# Side-chain preferences of a minibinder against a DUF6438 protein

A phenylalanine in a short loop bracketed by two cysteines marks one edge of this site, which extends across neighboring loops to an arginine-rich helical surface. The target is a DUF6438 domain-containing protein from Alphaproteobacteria, and the binder has 80 residues. All structures and binding outcomes here come from computation, and none from experiment.

Target sequence: MRAFLIAIAAFAVASCATTTDPAPGTGEVRSIMLGEEPCFGFCPVYEITLTPDDGYVLNGRQHTATQGESRGMLPEGSFARAVAALETAGFRSLPSDLTYNNAAACPGPHVSDMPYTNVVVEYANGSHAVHHYHGCSAPEMRQLRETLREIVDYNTRIRPRN

Starting binder: GKRYRIYRRRDGNDLVFYLYELDDDDNPEFLSYFRLHNPNGEFTREDIFDALDRFLDGYDDQLEDVDEEALFDALDEVLQ

Co-folded model of the target and the binder:
């Protein structure tokens, strides 16, 4: 019995390889998704996913220039610019919950009835997703959203035309 | 440029700001509103300016023709 417990304890110690191991330069970015949710109004609702080949997949859901799934290519280097934008924002260090439900990450005061933005990144070693309520102050997410919108040419691909 | 008038109303622990655009004859036309909440009901000037900035950013697709400088000036006036 005691030898068996020792073996179990050694096995449990081996699970120290659980590997919250962030090597410097960890985890190549494999995809970046920008999504924007409904607002109180006519905000475009969509998801756009970028891949290292400078490809994109866009799902226009509501109030978008094109409804449904579309695919295409961004200018050469667009994905690398998106990765740089994540690094500038310190994306991996941002809380997943940047909403009023996380008081530490969403200090008051709050602006009511604001939309949400989602950024979801797949890495070589897992993923990170940040859900941002725009009524919460998160300048890093605001800048990231603005930069990603520019990279995907939001005004052409997503914003509805008049 | 464009000219604005802003009205402030307290609603419990909230402040509500109603935004109007003025025509050439100073007639107001409703533009939008934003609501700011704090559990203790207290707000600094910085809180309110930051709130308008966040509001305009979150609704940039709806408020694309806004003269932001003039709107912030109108906010400054109502807060004096």
């Amino acid at each position: 019995m005691r030898a068996f417990l020792i073996a179990i304890a050694a096995f449990a110690v081996a699970s120290c390889a659980t590997t919250t191991d962030p090597a410097p330069g960890t985890g190549e970015v494999r995809s970046i998704m920008l999504g924007e949710e409904p607002c109180f109004g006519f905000c475009p609702v969509y998801e756009i996913t970028l891949t290292p080949d400078d490809g994109y997949v866009l799902n226009g859901r509501q109030h978008t220039a094109t409804q449904g799934e579309s695919r295409g290519m961004l200018p050469e280097g667009s994905f690398a610019r998106a990765v740089a934008a994540l690094e500038t924002a310190g994306f991996r260090s941002l809380p997943s919950d940047l909403t009023y439900n996380n008081a530490a990450a969403c200090p008051g005061p709050h602006v009511s009835d604001m939309p949400y933005t989602n950024v979801v990144v797949e890495y070589a070693n897992g993923s990170h997703a940040v859900h941002h309520y725009h009524g919460c102050s998160a300048p890093e997410m605001r800048q990231l959203r603005e930069t990603l919108r520019e990279i995907v040419d939001y005004n052409t691909r997503i914003r509805p035309r008049n | 440029g464009k000219r604005y008038r802003i009205y402030r109303r307290r609603d419990g622990n909230d402040l509500v700001f109603y935004l109007y655009e003025l025509d050439d004859d100073d007639n107001p036309e409703f533009l939008s509103y934003f609501r700011l909440h704090n559990p203790n009901g207290e707000f600094t000037r910085e809180d309110i300016f930051d709130a308008l900035d966040r509001f305009l950013d979150g609704y940039d697709d709806q408020l694309e023709d806004v003269d932001e400088e003039a709107l912030f000036d109108a906010l400054d006036e109502v807060l004096q």

Each trial alters the parent, the best design so far. Mutated residues belong to the binder, and their contact partners to the target.

## Trial 1

Two mutations in helix 1 take aspartate 53 to tyrosine and glutamine 62 to phenylalanine. Asp53 forms a salt bridge with Arg142, while Gln62 rests against Phe42 and Cys43 and hydrogen-bonds to the Phe42 backbone. Predicted binding is far weaker. The complex cannot be modelled reliably, leaving the new contacts unknown.

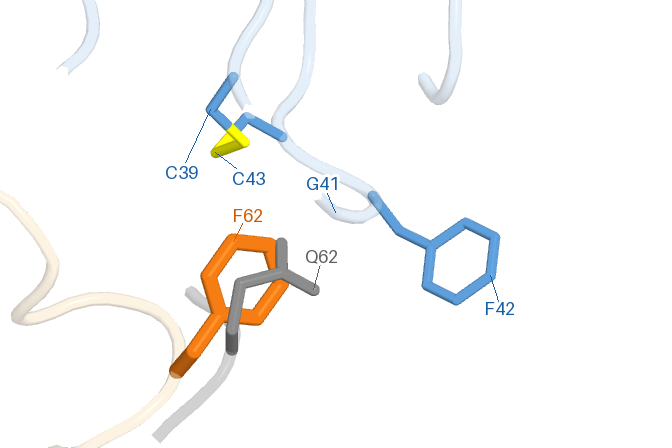
Glutamine 62 (gray) to phenylalanine (orange), with the target's Cys39, Gly41, Phe42 and Cys43 in blue. Here and below, any dashes link polar atoms that lie close in one sampled model; only those that persist from model to model count as bonds in the text.

## Trial 2

The mutation is arginine 54 to isoleucine, in helix 1. Arg54 hydrogen-bonds to the Pro109 and Gly135 backbones and lies against Val111, Ser137 and Arg142. The design ranks higher and becomes the parent. Ile54 nestles against Val111, His134 and Ser137, probably supplying compact nonpolar packing while removing a positive charge beside Arg142.

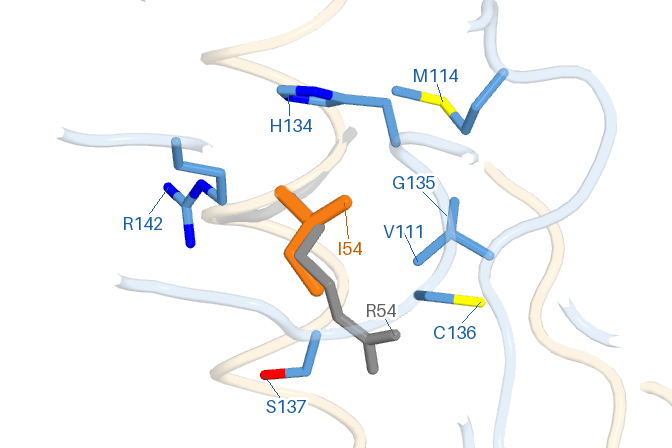
Arginine 54 to isoleucine, near target Val111, His134, Ser137 and Arg142.

## Trial 3

Histidine 37 to tyrosine, in strand 3, is paired with glutamine 62 to serine. His37 bonds backbone to backbone with His110, and Gln62 touches Phe42. The result is a predicted loss. Tyr37 keeps the backbone bond, but Ser62 finds no lasting partner and the binder's Tyr59 leaves Cys39. Either mutation could be responsible.

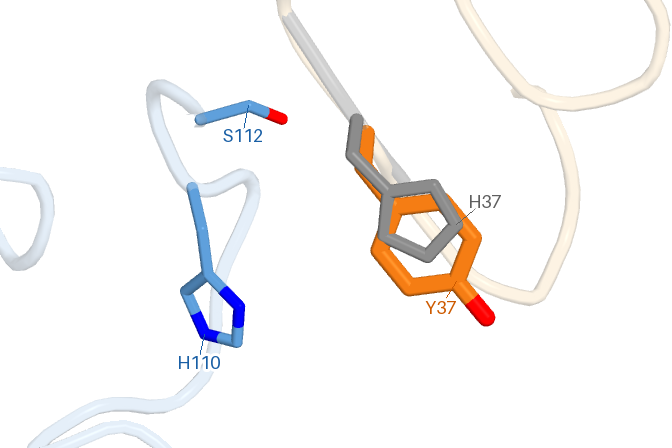
Histidine 37 to tyrosine, beside target His110 and Ser112.

## Trial 4

This trial changes tyrosine 59 to isoleucine in helix 1, where the ring meets Cys39, Cys43 and Met114 and its hydroxyl can bond to the Asp113 backbone. The variant ranks far lower. Ile59 only grazes Met114, apparently lacking the reach and the hydroxyl needed to link the two target loops.

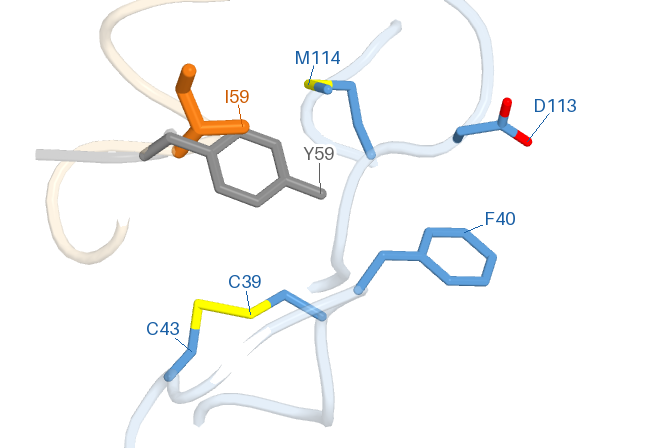
Tyrosine 59 to isoleucine, among target Cys39, Cys43, Asp113 and Met114.

## Trial 5

Helix 1 receives isoleucine 54 to threonine and aspartate 60 to glutamate. Ile54 contacts Val111, His134 and Ser137, while Asp60 pairs with Arg149 near the like-charged Glu146. The combination is computed to be strongly unfavorable. Thr54 retains only Val111, and Glu60 adds a salt bridge to Arg159 as the binder's Glu64 loses its own. Reduced packing may contribute, though neither change is isolated.

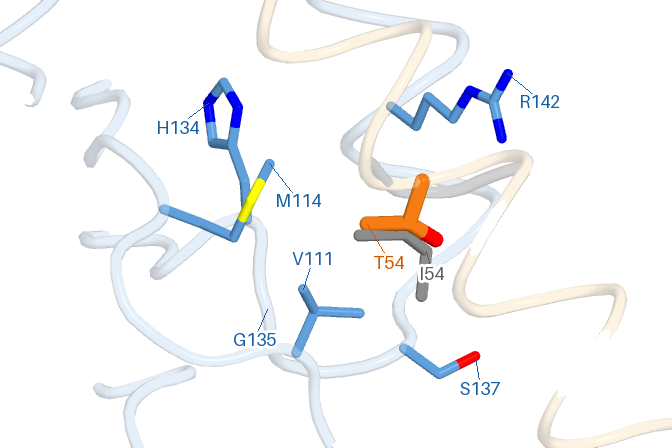
Isoleucine 54 to threonine, near target Val111, His134 and Ser137.

## Trial 6

Histidine 37 to serine accompanies aspartate 47 to methionine in helix 1. The original residues bond to the His110 backbone and touch Pro109, respectively. Predicted binding is weaker. Both contacts survive, but the binder's Leu36 and Phe43 part from Val111 and Pro109, suggesting a looser fit along this loop.

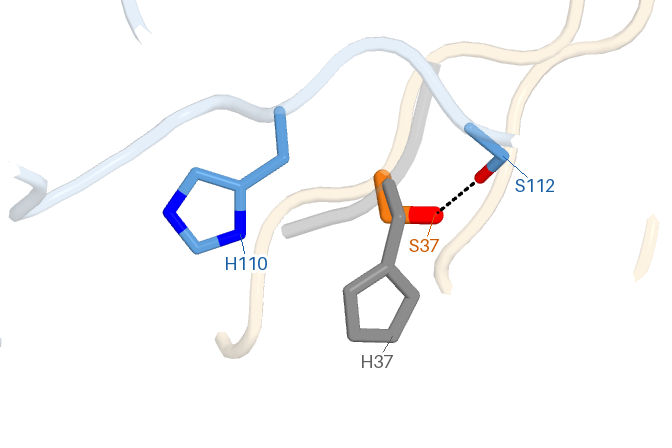
Histidine 37 to serine, beside target His110 and Ser112.

## Trial 7

The mutations are asparagine 38 to methionine, in strand 3, and aspartate 47 to isoleucine, both at positions touching Pro109. A large predicted loss follows. Both replacements still reach Pro109. New contacts appear elsewhere, but the binder's Leu36 and Phe43 lose their packing and Asp53 its salt bridge, so the interface may have shifted.

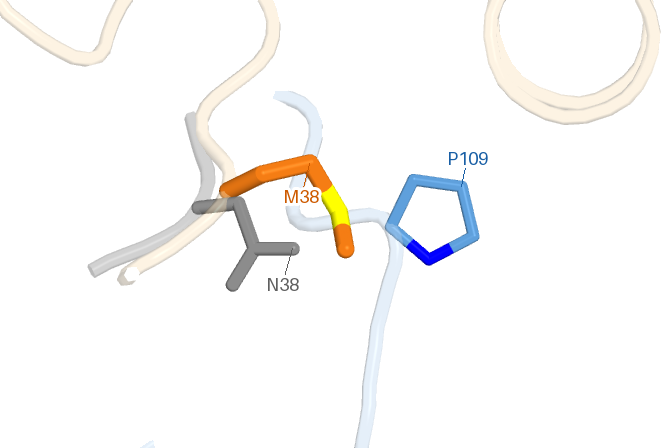
Asparagine 38 to methionine, beside target Pro109.

## Trial 8

Helix 1 is changed by alanine 51 to leucine, where the small side chain just brushes Val111. The design is inferior by the score. Leu51 meets Pro109, His110 and Val111, and the binder's Phe55 also reaches Val111. Crowding is possible, but these added contacts do not explain the decline.

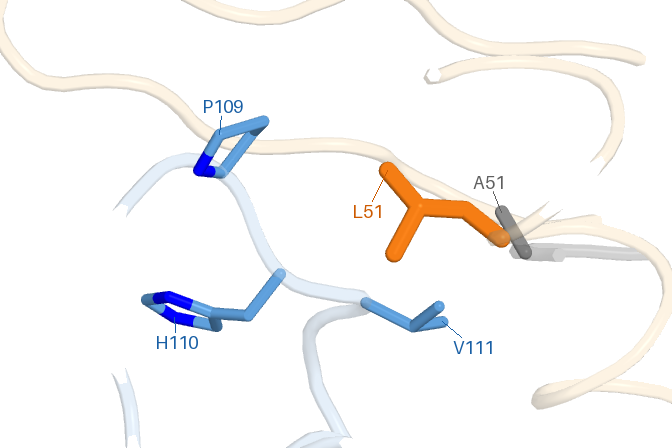
Alanine 51 to leucine, facing target Pro109, His110 and Val111.

## Trial 9

Arginine 35 to tyrosine, in strand 3, comes with aspartate 47 to asparagine. Arg35 lies against Ser112 and shares a backbone hydrogen bond with it, while Asp47 touches Pro109. The pair ranks much lower. These contacts persist and Tyr35 adds a hydrogen bond to Asp113, although the binder's Leu36 leaves Val111. The cause remains unclear.

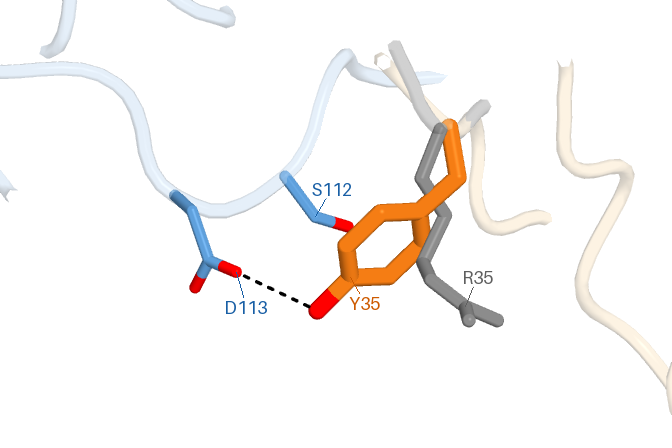
Arginine 35 to tyrosine, beside target Ser112 and Asp113.

## Trial 10

The mutation is aspartate 57 to leucine, in helix 1. Asp57 hydrogen-bonds to His134 and forms salt bridges with Arg142 and Arg145, close to the like-charged Glu146. Predicted binding is much weaker. Leu57 makes only a backbone hydrogen bond with Arg145. A bulky hydrocarbon probably suits these polar surroundings poorly.

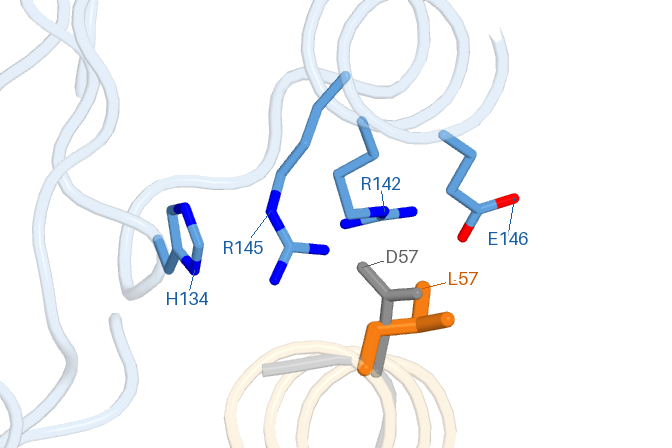
Aspartate 57 to leucine, among target His134, Arg142, Arg145 and Glu146.

## Trial 11

Here arginine 35 to leucine alters the strand residue paired with Ser112. The change is computed to be unfavorable. Leu35 preserves both packing and backbone bond, while the binder's Leu36 again leaves Val111. Arginine's positive charge may help near the target's Asp113, though no salt bridge is seen.

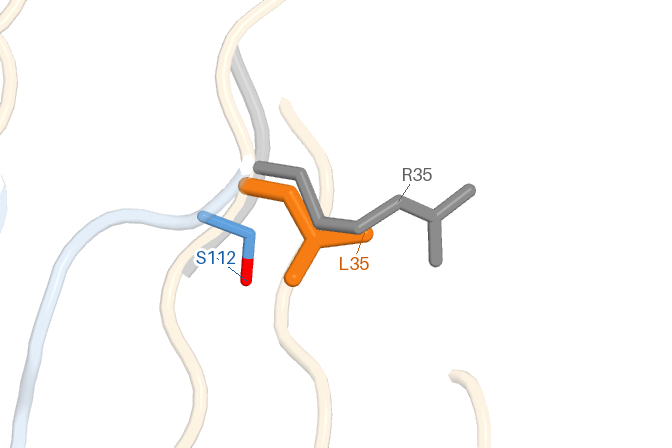
Arginine 35 to leucine, beside target Ser112.

## Trial 12

Two loop positions change, proline 39 to aspartate and glutamate 64 to arginine. Pro39 has no persistent partner, and Glu64 forms a salt bridge with Arg159. The result is a predicted gain, and both mutations enter the parent. Asp39 makes no stable contact, while Arg64 lies against Arg159 despite their shared charge. Arginines can stack, but the contacts do not establish which mutation helps.

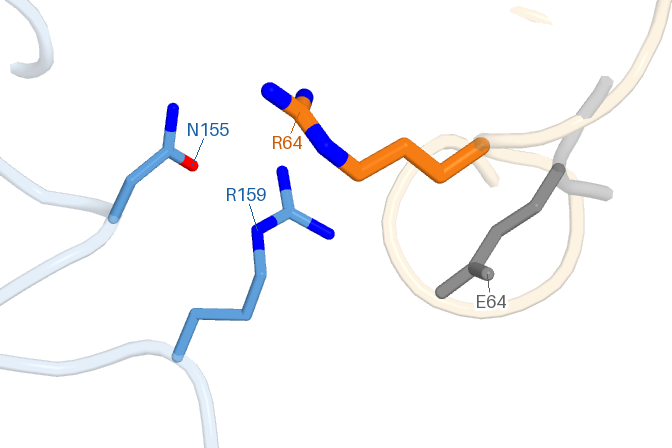
Glutamate 64 to arginine, near target Asn155 and Arg159.

## Trial 13

Aspartate 57 to serine is combined with glutamate 68 to arginine in helix 2. Asp57 pairs with Arg142 and Arg145 near Glu146, whereas Glu68 has no regular target contact. The design is superior by the score and becomes the parent. Ser57 hydrogen-bonds to His134, as does the binder's Gly58 backbone, and Ile54 gains His134 and Gly135. A small neutral residue may let the helix settle closer, though Arg68, still without a partner, could contribute indirectly.

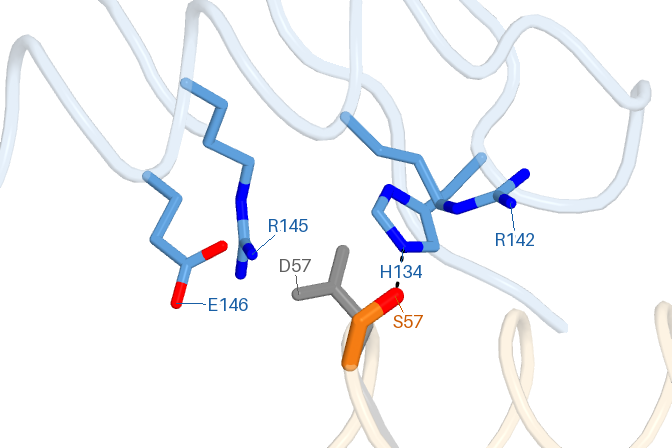
Aspartate 57 to serine, among target His134, Arg142, Arg145 and Glu146.

## Trial 14

Isoleucine 54 to leucine is tested with aspartate 61 to methionine, also in helix 1. Ile54 touches Val111, His134, Gly135, Ser137 and Arg142, while Asp61 forms salt bridges with Arg149 and Arg159 and hydrogen-bonds to Tyr154. The predicted loss is large. Leu54 misses His134 and Gly135, and Met61 trades the polar network for packing against Phe42, Pro44, Arg159 and Pro160. Altered shape and lost charge may both matter.

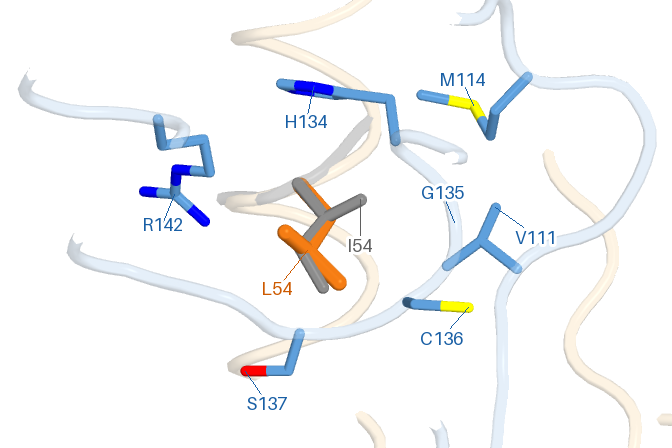
Isoleucine 54 to leucine, near target Val111, His134, Gly135 and Ser137.

## Trial 15

Isoleucine 54 to arginine and serine 57 to aspartate restore two starting residues, at positions that both contact His134 in the parent. The variant ranks lower. Arg54 regains its bonds to the Pro109 and Gly135 backbones, and Asp57 pairs with Arg142. Neither they nor the binder's Gly58 now engage His134, which plausibly explains the decline.

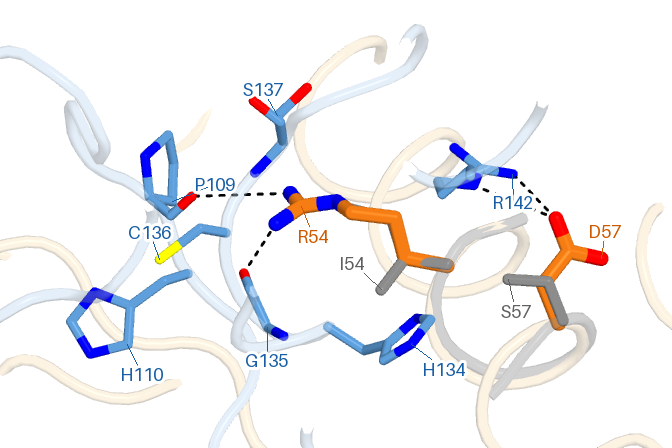
Isoleucine 54 to arginine and serine 57 to aspartate, near target Pro109, His134, Gly135 and Arg142.

## Trial 16

Isoleucine 54 to arginine is paired with arginine 64 to proline. Ile54 sits among Val111, His134 and their neighbors, and Arg64 rests on Arg159. Predicted binding is far weaker. Arg54 again bonds to the target backbone, the binder's Ser57 and Gly58 lose His134, and Pro64 has no lasting contact. Proline may also constrain the loop, but its share is unresolved.

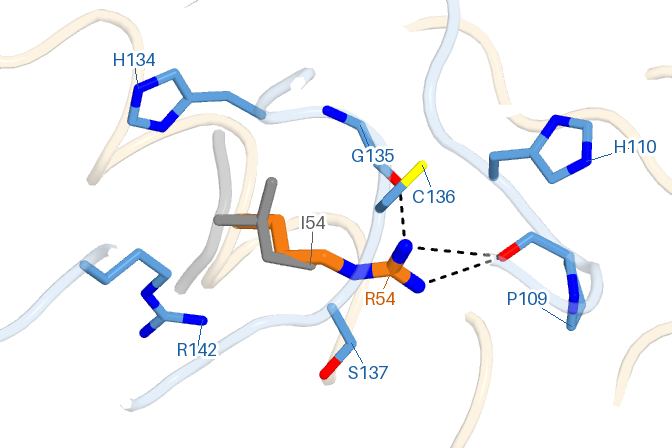
Isoleucine 54 to arginine, near target Pro109, His134, Gly135 and Ser137.

## The resulting design and what the target favors

The best design comes from trial 13 and carries Asp39, Ile54, Ser57, Arg64 and Arg68. It ranks far above the start, with a confidently predicted interface.

Final binder: GKRYRIYRRRDGNDLVFYLYELDDDDNPEFLSYFRLHNDNGEFTREDIFDALDIFLSGYDDQLRDVDREALFDALDEVLQ

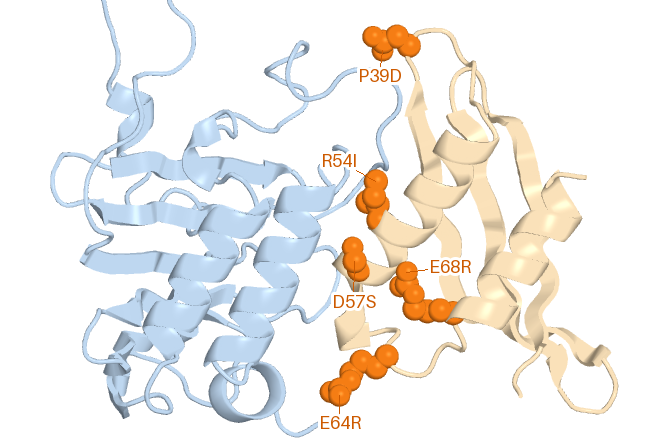
The final complex, with the target pale blue, the binder pale orange and side chains that differ from the start as orange spheres.

The predictions favor a binder whose helix 1 places isoleucine at 54 against the target's Val111 and His134, a small polar residue at 57, and tyrosine at 59 between the cysteine loop and Met114. Binder aspartates 50, 53, 60 and 61 complement the target's Arg142, Arg145, Arg149 and Arg159, although none is tested alone. Strand 3 pairs its backbone with the target's His110 and Ser112, with arginine preferred to leucine at binder position 35.

The predictions argue against arginine at binder position 54, leucine at 51 or 57, and isoleucine at 59. More tentatively, they discourage hydrophobic replacements for the polar binder residues around the target's Pro109. Extra packing or another salt bridge does not by itself ensure stronger predicted binding.